A nanobody against a carboxypeptidase regulatory-like domain-containing protein, mutant by mutant

The target was a carboxypeptidase regulatory-like domain-containing protein from a Flavobacteriales bacterium, and the binder was a nanobody.

Target sequence: MHRPRSYMYAFLVMLSCITVLSGCYKEKPTKAAITVVDVNNKPVADATVRLYCNTTNCIVDVTEQTGSDGTANFDFKNNTEYMLFIEAYKGALKSSPNNYISLQERKTGSLTVMIK

Starting nanobody: QVQLVETGGGLVQAGGSLRLSCAASGNISSIRGMGWFRQAPGKQRELVAAILRKGNTLYADSVKGRFTISRDNTKGSVYLQMNSLKPEDTAVYYCAAFVRTDYPFEADYWGRGTQVTVSS

Folding the sequences together gives this model.
């Protein structure tokens, strides 16, 4: 029964490839990139950016610092949609309280906020 | 390609309640979320509450604990239950629909608005 065994090995190899592809195929995360600028529209490094919601269906409160390009990057392990408020600050300089971002699952949402 | 119609606005005494309704029609399968914004005279339009298709919600701090957003996904409808109303809640309330994530200030579609007036 050599042909059935060869077919069975090819089937198992296909199953292994599917399983390996599924195991190696990492879920694309939901990301946010928040750029902080000053009143002169220049990037602000070492600013603190907070993304949060605090409701029954959304418990997110995460903080990152901006790098030299003025951008704070967020990687959400849960690959889902978010609608989050943004606070950005450095020292006494703060962003407006009305900033929010709508994030689509498996995509990067981007927004620039000003502190003053 | 999405139309939004608000109902349920009106005049109410402080401490009272109202329930706003918004019906969506057209290409409702493209809607990722819906919400309520408000604009008082001389002020910027502000987010009041939003609900995503998967049920995640967001509330402005000024309405948290008093307002509740809910939806009926089968009808493409969203509701805002407003309790313990205050004169500062007086505004035109707009229903909005979210389709894209690259538009974080404004929704992609807006209703005509409904007036809510809270008397002292």

Every structure and every outcome described here came from computer modelling; none of it was measured in an assay.

The first mutant carried one substitution, T101F, and was predicted to bind the target less avidly than the starting design. Position 101, counting straight along the chain, lies in CDR3, the third of the nanobody's variable loops. Neither Thr101 nor Phe101 could be placed against the target with any confidence, so the contacts don't explain the result. The starting design stayed the best so far.

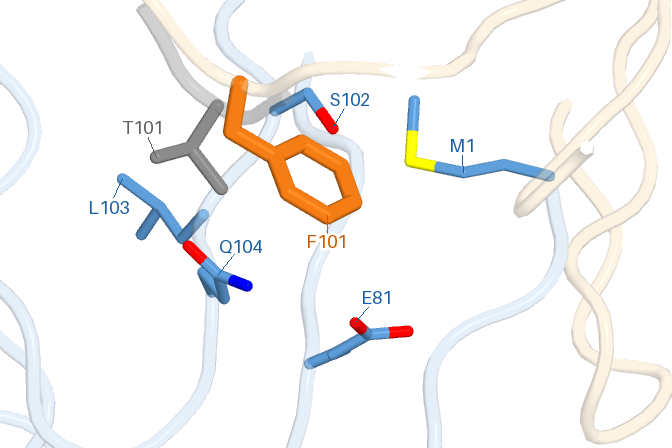
Close-up of T101F, with the old side chain in gray, the new one in orange and the target's Met1, Glu81, Ser102, Leu103 and Gln104 in blue. In every panel, a dashed line is a polar contact in that particular model; the text goes by what most predictions agree on, which may be fewer bonds.

The next mutant combined four CDR3 substitutions, F98D, R100G, P104S and F105Y, and was predicted to lose affinity. Together they removed an aromatic ring, a positive charge and a proline, and added a hydroxyl group. Again there was no reliable pose before or after, so the loss can't be assigned to any one of them. The starting design was kept.

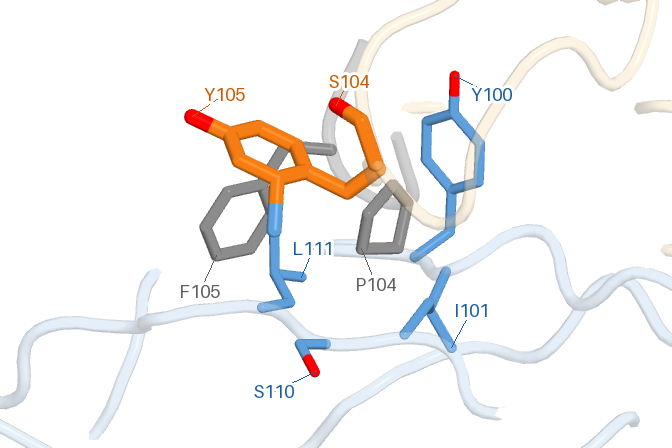
Close-up of F105Y and P104S, with the old binder laid onto the new pose and the target's Tyr100, Ile101, Ser110 and Leu111 drawn.

Then came L58I in CDR2 together with F98W, T101F and F105M in CDR3. Judged against the starting design, this mutant's predicted hold on the target was far firmer, and all four substitutions were carried forward. Now there was a pose to discuss. The binder's Ile58 sat against the target's Cys53, Met83, Leu84 and Phe85. Trp98 covered Met83 and Tyr100, and Phe101 lay along Glu81, Ser102, Leu103 and Gln104. Met105 touched Tyr100, Ile101 and Leu111, and its backbone hydrogen-bonded to Tyr100. The likely common thread is nonpolar surface meeting a largely nonpolar patch, though this mutant alone can't say which substitution mattered most. T101F had done poorly by itself, so its effect may depend on its neighbors.

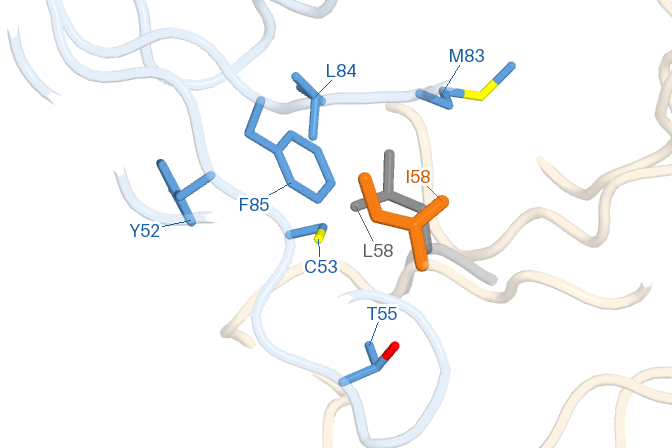
Close-up of L58I, with the target's Tyr52, Cys53, Thr55, Met83, Leu84 and Phe85 drawn.

I58W, a single substitution in CDR2, was predicted to bind the target far less avidly than the best design so far. Ile58 had been resting on the target's Cys53, Met83, Leu84 and Phe85; with Trp58 the model no longer settled on a reliable pose. Tryptophan is also nonpolar but much larger, so the likely problem is bulk. Ile58 was retained.

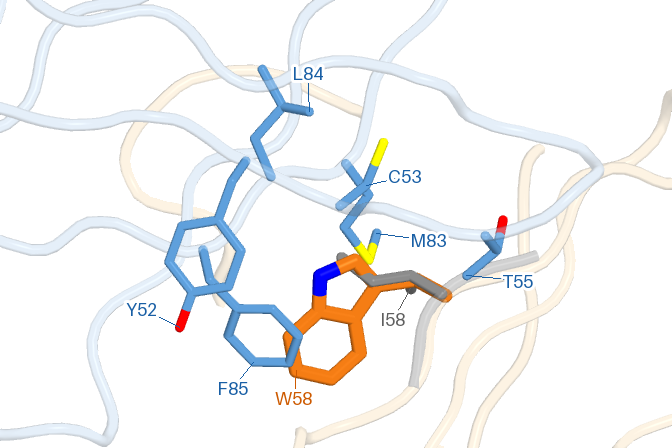
Close-up of I58W, with the mutant laid onto the earlier design's pose and the target's Tyr52, Cys53, Thr55, Met83, Leu84 and Phe85 drawn.

The F101Y mutant, which adds just one hydroxyl group in CDR3, was predicted to lose a great deal of affinity. Tyr101 still lay against the target's Ser102, Leu103 and Gln104, and it gained a hydrogen bond to Glu81. But the binder's Arg32, in CDR1, lost its salt bridge with that same Glu81. One polar contact seems to have come at the expense of a charged pair, which may explain the drop. Phe101 stayed.

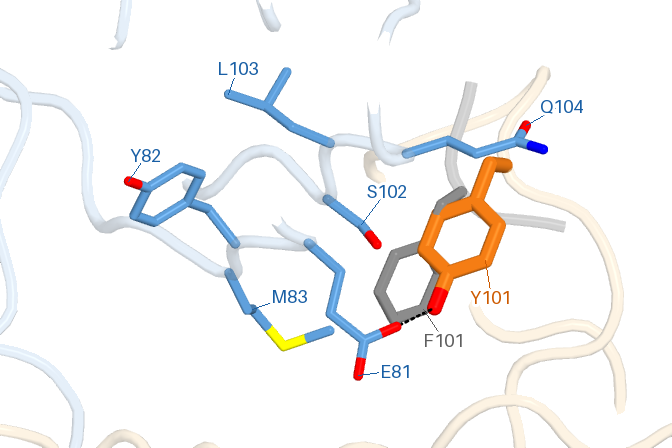
Close-up of F101Y, with the target's Glu81, Tyr82, Met83, Ser102, Leu103 and Gln104 drawn.

Another mutant brought together I58L, F101T, D102G and M105F. Judged against the best design so far, its predicted hold on the target was looser. Leu58 touched the same four target residues as Ile58 had, and Phe105 kept its predecessor's backbone hydrogen bond to the target's Tyr100. The visible losses were elsewhere: Thr101 made only slight contact with Gln104, and Gly102 gave up the salt bridge Asp102 had made with Lys107. The small, polar threonine is a plausible culprit, but the substitutions came as a group and none can be singled out. None was kept.

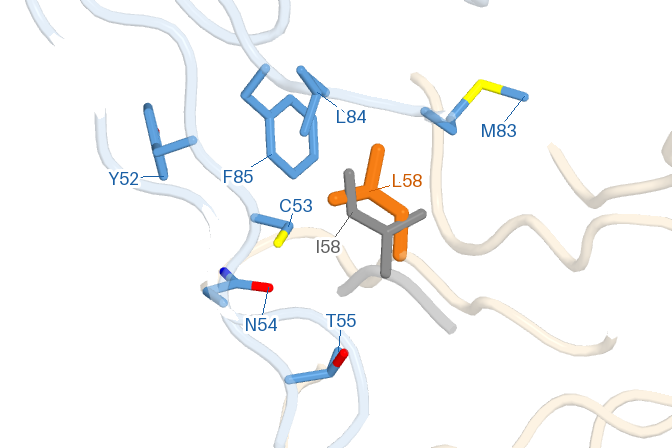
Close-up of I58L, with the target's Tyr52, Cys53, Asn54, Thr55, Met83, Leu84 and Phe85 drawn.

W98L, in CDR3, was predicted to make a mutant that bound the target far less avidly than the best design so far. Trp98 had packed against the target's Met83 and Tyr100, while Leu98 had no dependable pose. Leucine is nonpolar too, but it is smaller and has no aromatic ring, so it probably covers less of those two residues. Trp98 remained in place.

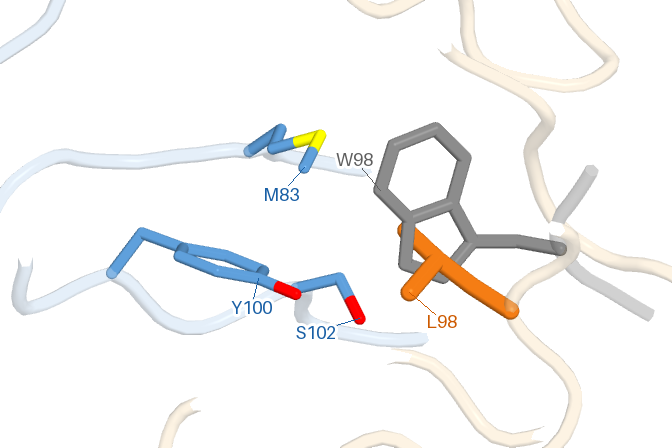
Close-up of W98L, with the target's Met83, Tyr100 and Ser102 drawn.

The R32H mutant, changed in CDR1, was predicted to lose much of its affinity. Arg32 had formed a salt bridge with the target's Glu81 and a hydrogen bond to Gln104; His32 held no lasting contact. New backbone hydrogen bonds from the binder's Leu47 and Lys54, to Asn98 and Glu81, did not make up for it. Histidine is shorter and mostly uncharged at neutral pH, so it was probably a poor partner for Glu81. Arg32 was kept.

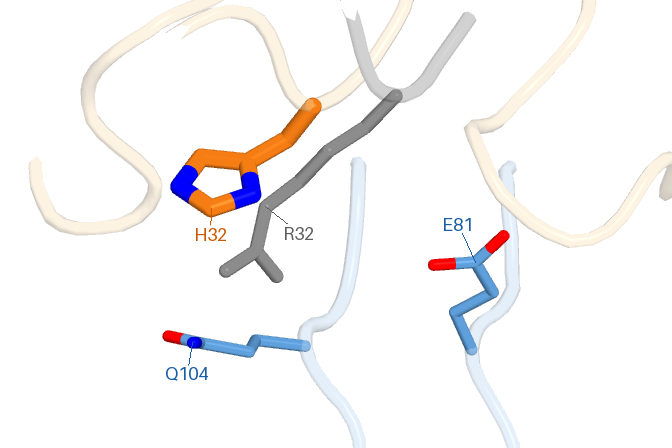
Close-up of R32H, with the target's Glu81 and Gln104 drawn.

R32N was then combined with three CDR2 substitutions, L52I, G55Y and N56T. Judged against the best design so far, this mutant's predicted hold on the target was much looser, and no reliable pose remained. Arg32 had paired with the target's Glu81, and Leu52 had packed on Glu81, Tyr82 and Met83, whereas Gly55 and Asn56 had made only light contact. Losing the charge at position 32 fits the poor result, but the other three changes can't be cleared. All four were dropped.

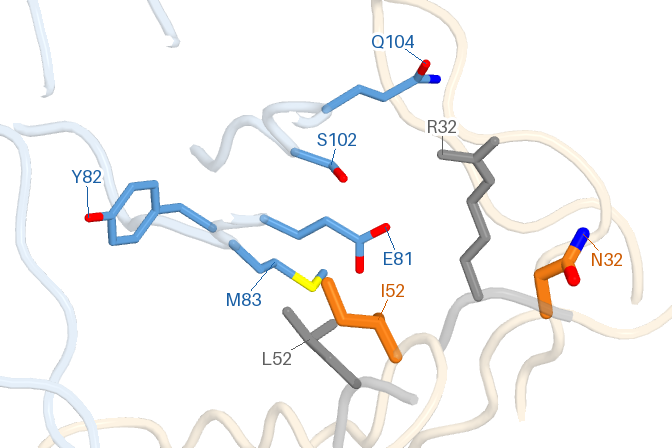
Close-up of L52I and R32N, with the target's Glu81, Tyr82, Met83, Ser102 and Gln104 drawn.

Position 101 came up again with F101L, and this mutant was predicted to bind the target more avidly than the best design so far. Leu101 lay against the same target residues as Phe101: Glu81, Ser102, Leu103 and Gln104. Around it, the backbones of the binder's Arg53 and Lys54 gained hydrogen bonds to Glu81, and that of Leu47 gained one to Asn98, while Thr57 lost one to Asn57. A compact nonpolar side chain seems to suit this spot, though the contacts at 101 itself don't show why it beat phenylalanine. Leu101 was carried forward.

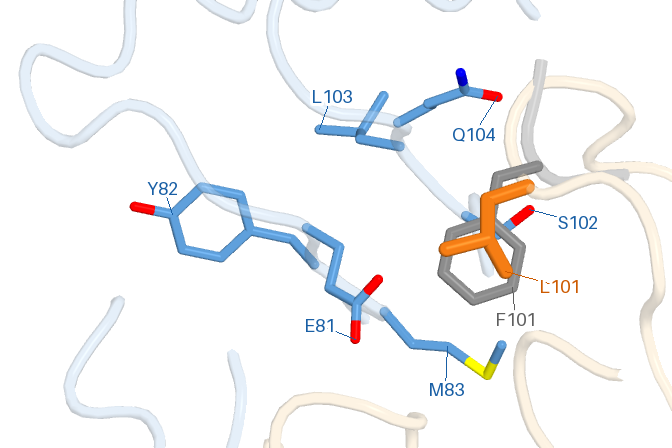
Close-up of F101L, with the target's Glu81, Tyr82, Met83, Ser102, Leu103 and Gln104 drawn.

On that new background, the R32Y mutant was predicted to lose a great deal of affinity. Tyr32 packed on the target's Gln104, but the salt bridge from Arg32 to Glu81 was gone, and Leu101 no longer touched Glu81. An aromatic ring can't replace a positive charge opposite an acid, which is the likeliest reason. Arg32 stayed once more.

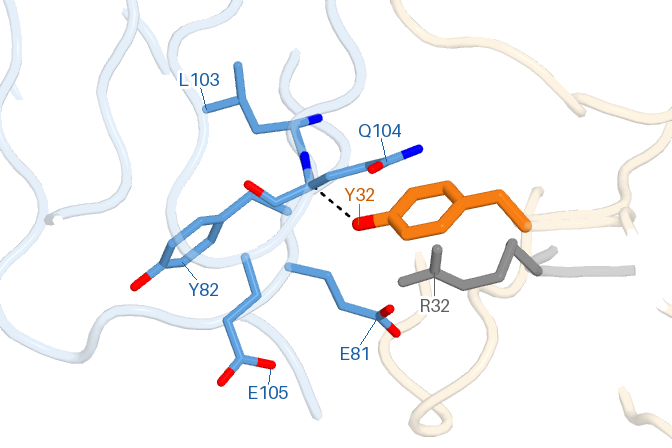
Close-up of R32Y, with the target's Glu81, Tyr82, Leu103, Gln104 and Glu105 drawn.

The next substitution was D102G, this time alone. Judged against the best design so far, the mutant's predicted hold on the target was neither firmer nor looser. In this background Asp102 only grazed the target's Ser102, Gln104 and Lys107. Gly102 made backbone hydrogen bonds to Ser102 instead, which may have offset the loss of the side chain. With no gain, Asp102 was left as it was.

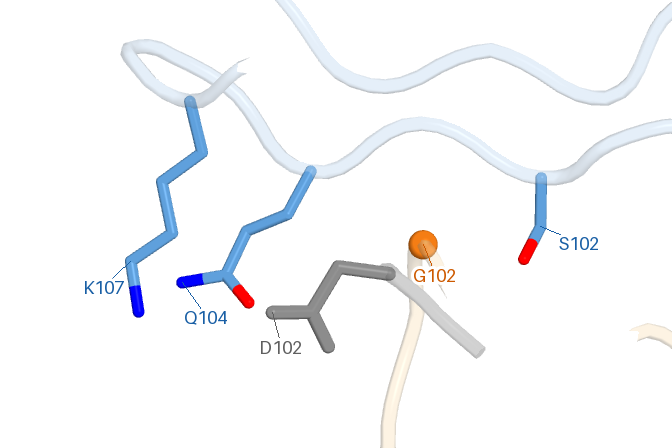
Close-up of D102G, with the target's Ser102, Gln104 and Lys107 drawn.

R53G, in CDR2, was predicted to bind the target far less avidly than the best design so far. The only contact listed for Arg53 was a hydrogen bond from its backbone to the target's Glu81, and Gly53 had no trustworthy pose. Glycine has a backbone too, so that contact doesn't explain so large a loss. Arg53 was kept.

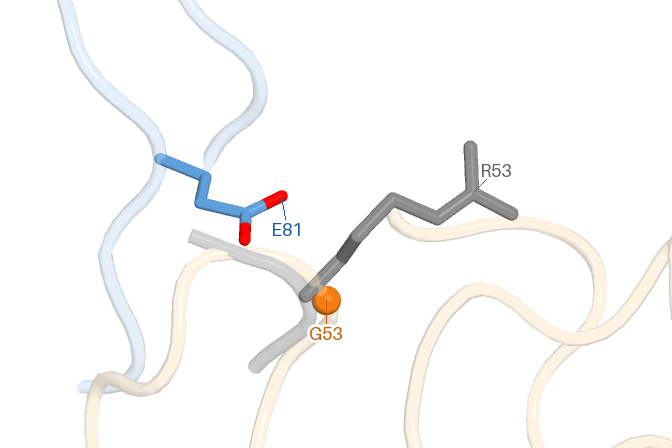
Close-up of R53G, with the target's Glu81 drawn.

The T57D mutant, also changed in CDR2, was predicted to keep its affinity. Thr57 had hydrogen-bonded to the target's Thr55 through both backbone and side chain; Asp57 only brushed Thr55 and Asn57. Elsewhere, Lys54 and Asn56 of the binder picked up hydrogen bonds to Thr80 and Met83, while Arg53 lost its bond to Glu81. These gains and losses may have roughly balanced. Thr57 stayed in the best design.

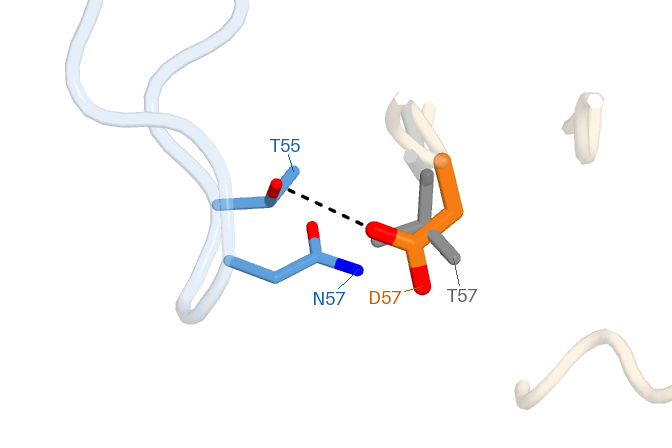
Close-up of T57D, with the target's Thr55 and Asn57 drawn.

Four substitutions came together in the next mutant: R53Y and N56I in CDR2, M105V and A107I in CDR3. Judged against the best design so far, its predicted hold on the target was much looser, with no reliable pose. Asn56 had packed on the target's Cys58, while Met105 and Ala107 had made only faint contact near Tyr100. The contacts don't show which change did the harm. All four were discarded.

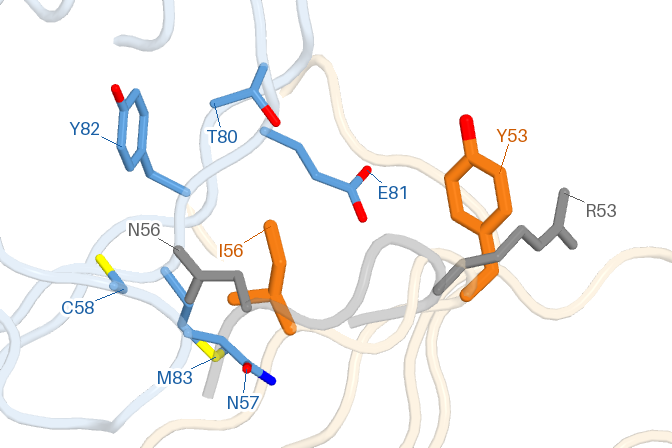
Close-up of N56I and R53Y, with the target's Asn57, Cys58, Thr80, Glu81, Tyr82 and Met83 drawn.

A mutant with K54A and N56D in CDR2 and R100I and L101D in CDR3 was predicted to bind the target far less avidly than the best design so far. Lys54 had formed a salt bridge with the target's Glu105, and Leu101 had packed beside Glu81. Asp101 would put a negative charge close to that acid, a likely source of trouble, but the four changes weren't separated. None was kept.

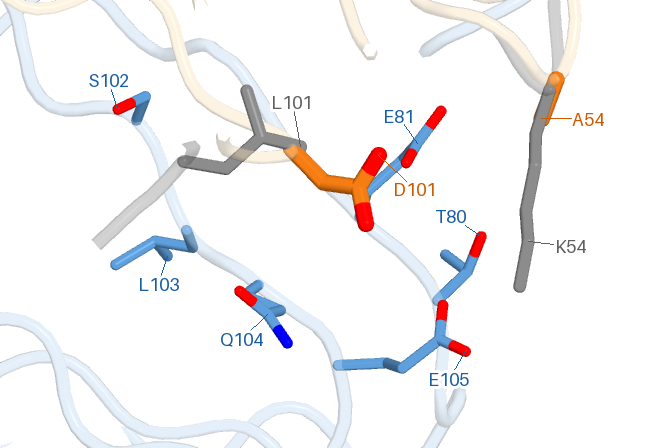
Close-up of L101D and K54A, with the mutant laid onto the earlier design's pose and the target's Thr80, Glu81, Ser102, Leu103, Gln104 and Glu105 drawn.

K54T was tried by itself, and this mutant was predicted to keep its affinity. Thr54 only skimmed the target's Glu81, and the salt bridge from Lys54 to Glu105 disappeared. That charged pair therefore seems to have added little, perhaps because it was exposed to water. Lys54 remained.

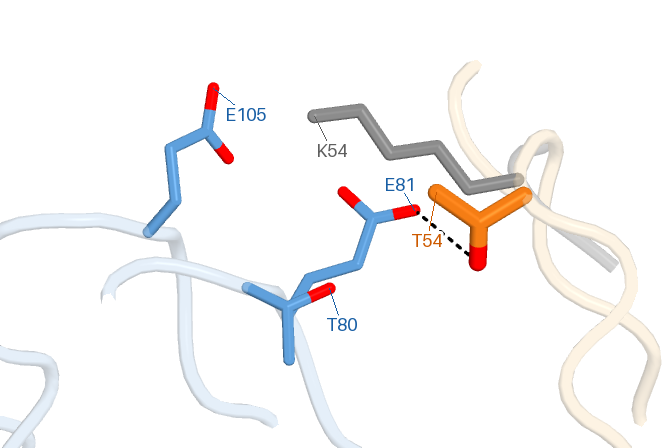
Close-up of K54T, with the target's Thr80, Glu81 and Glu105 drawn.

That left the F101L mutant as the best design overall. It differs from the starting nanobody by L58I, F98W, T101L and F105M, and was predicted to bind far better, through an interface modelled with moderate confidence.

Final nanobody: QVQLVETGGGLVQAGGSLRLSCAASGNISSIRGMGWFRQAPGKQRELVAAILRKGNTIYADSVKGRFTISRDNTKGSVYLQMNSLKPEDTAVYYCAAWVRLDYPMEADYWGRGTQVTVSS

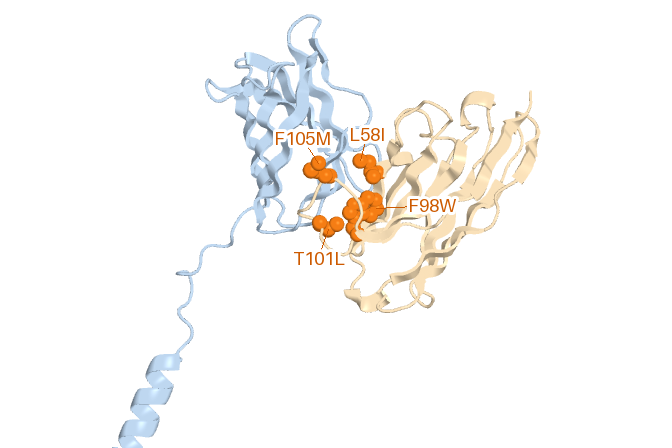
The whole final complex, with the target in pale blue, the binder in pale orange and the side chains that differ from the start as orange spheres.

So what does this target want from a binder? The predictions favor a positive charge at position 32, facing the target's Glu81: histidine and tyrosine each cost a great deal there, and asparagine fared badly in a group. They favor a mid-sized nonpolar side chain at 58, against Cys53, Met83, Leu84 and Phe85. Isoleucine served well, tryptophan did not, and leucine kept the contacts but was never tested alone. At 98 they favor tryptophan over leucine, to cover Met83 and Tyr100.

At 101 they favor a purely nonpolar side chain, with leucine ahead of phenylalanine. Tyrosine was much worse, and threonine and aspartate appeared only in groups that did poorly. Arginine is best left at 53, although the contacts don't say why. Methionine at 105 belongs to the best design, but its own share is unknown. Positions 54, 57 and 102 look more forgiving, since K54T, T57D and D102G each changed little. The things to avoid are losing the charge at 32, adding bulk at 58, shrinking 98, and putting polar groups at 101.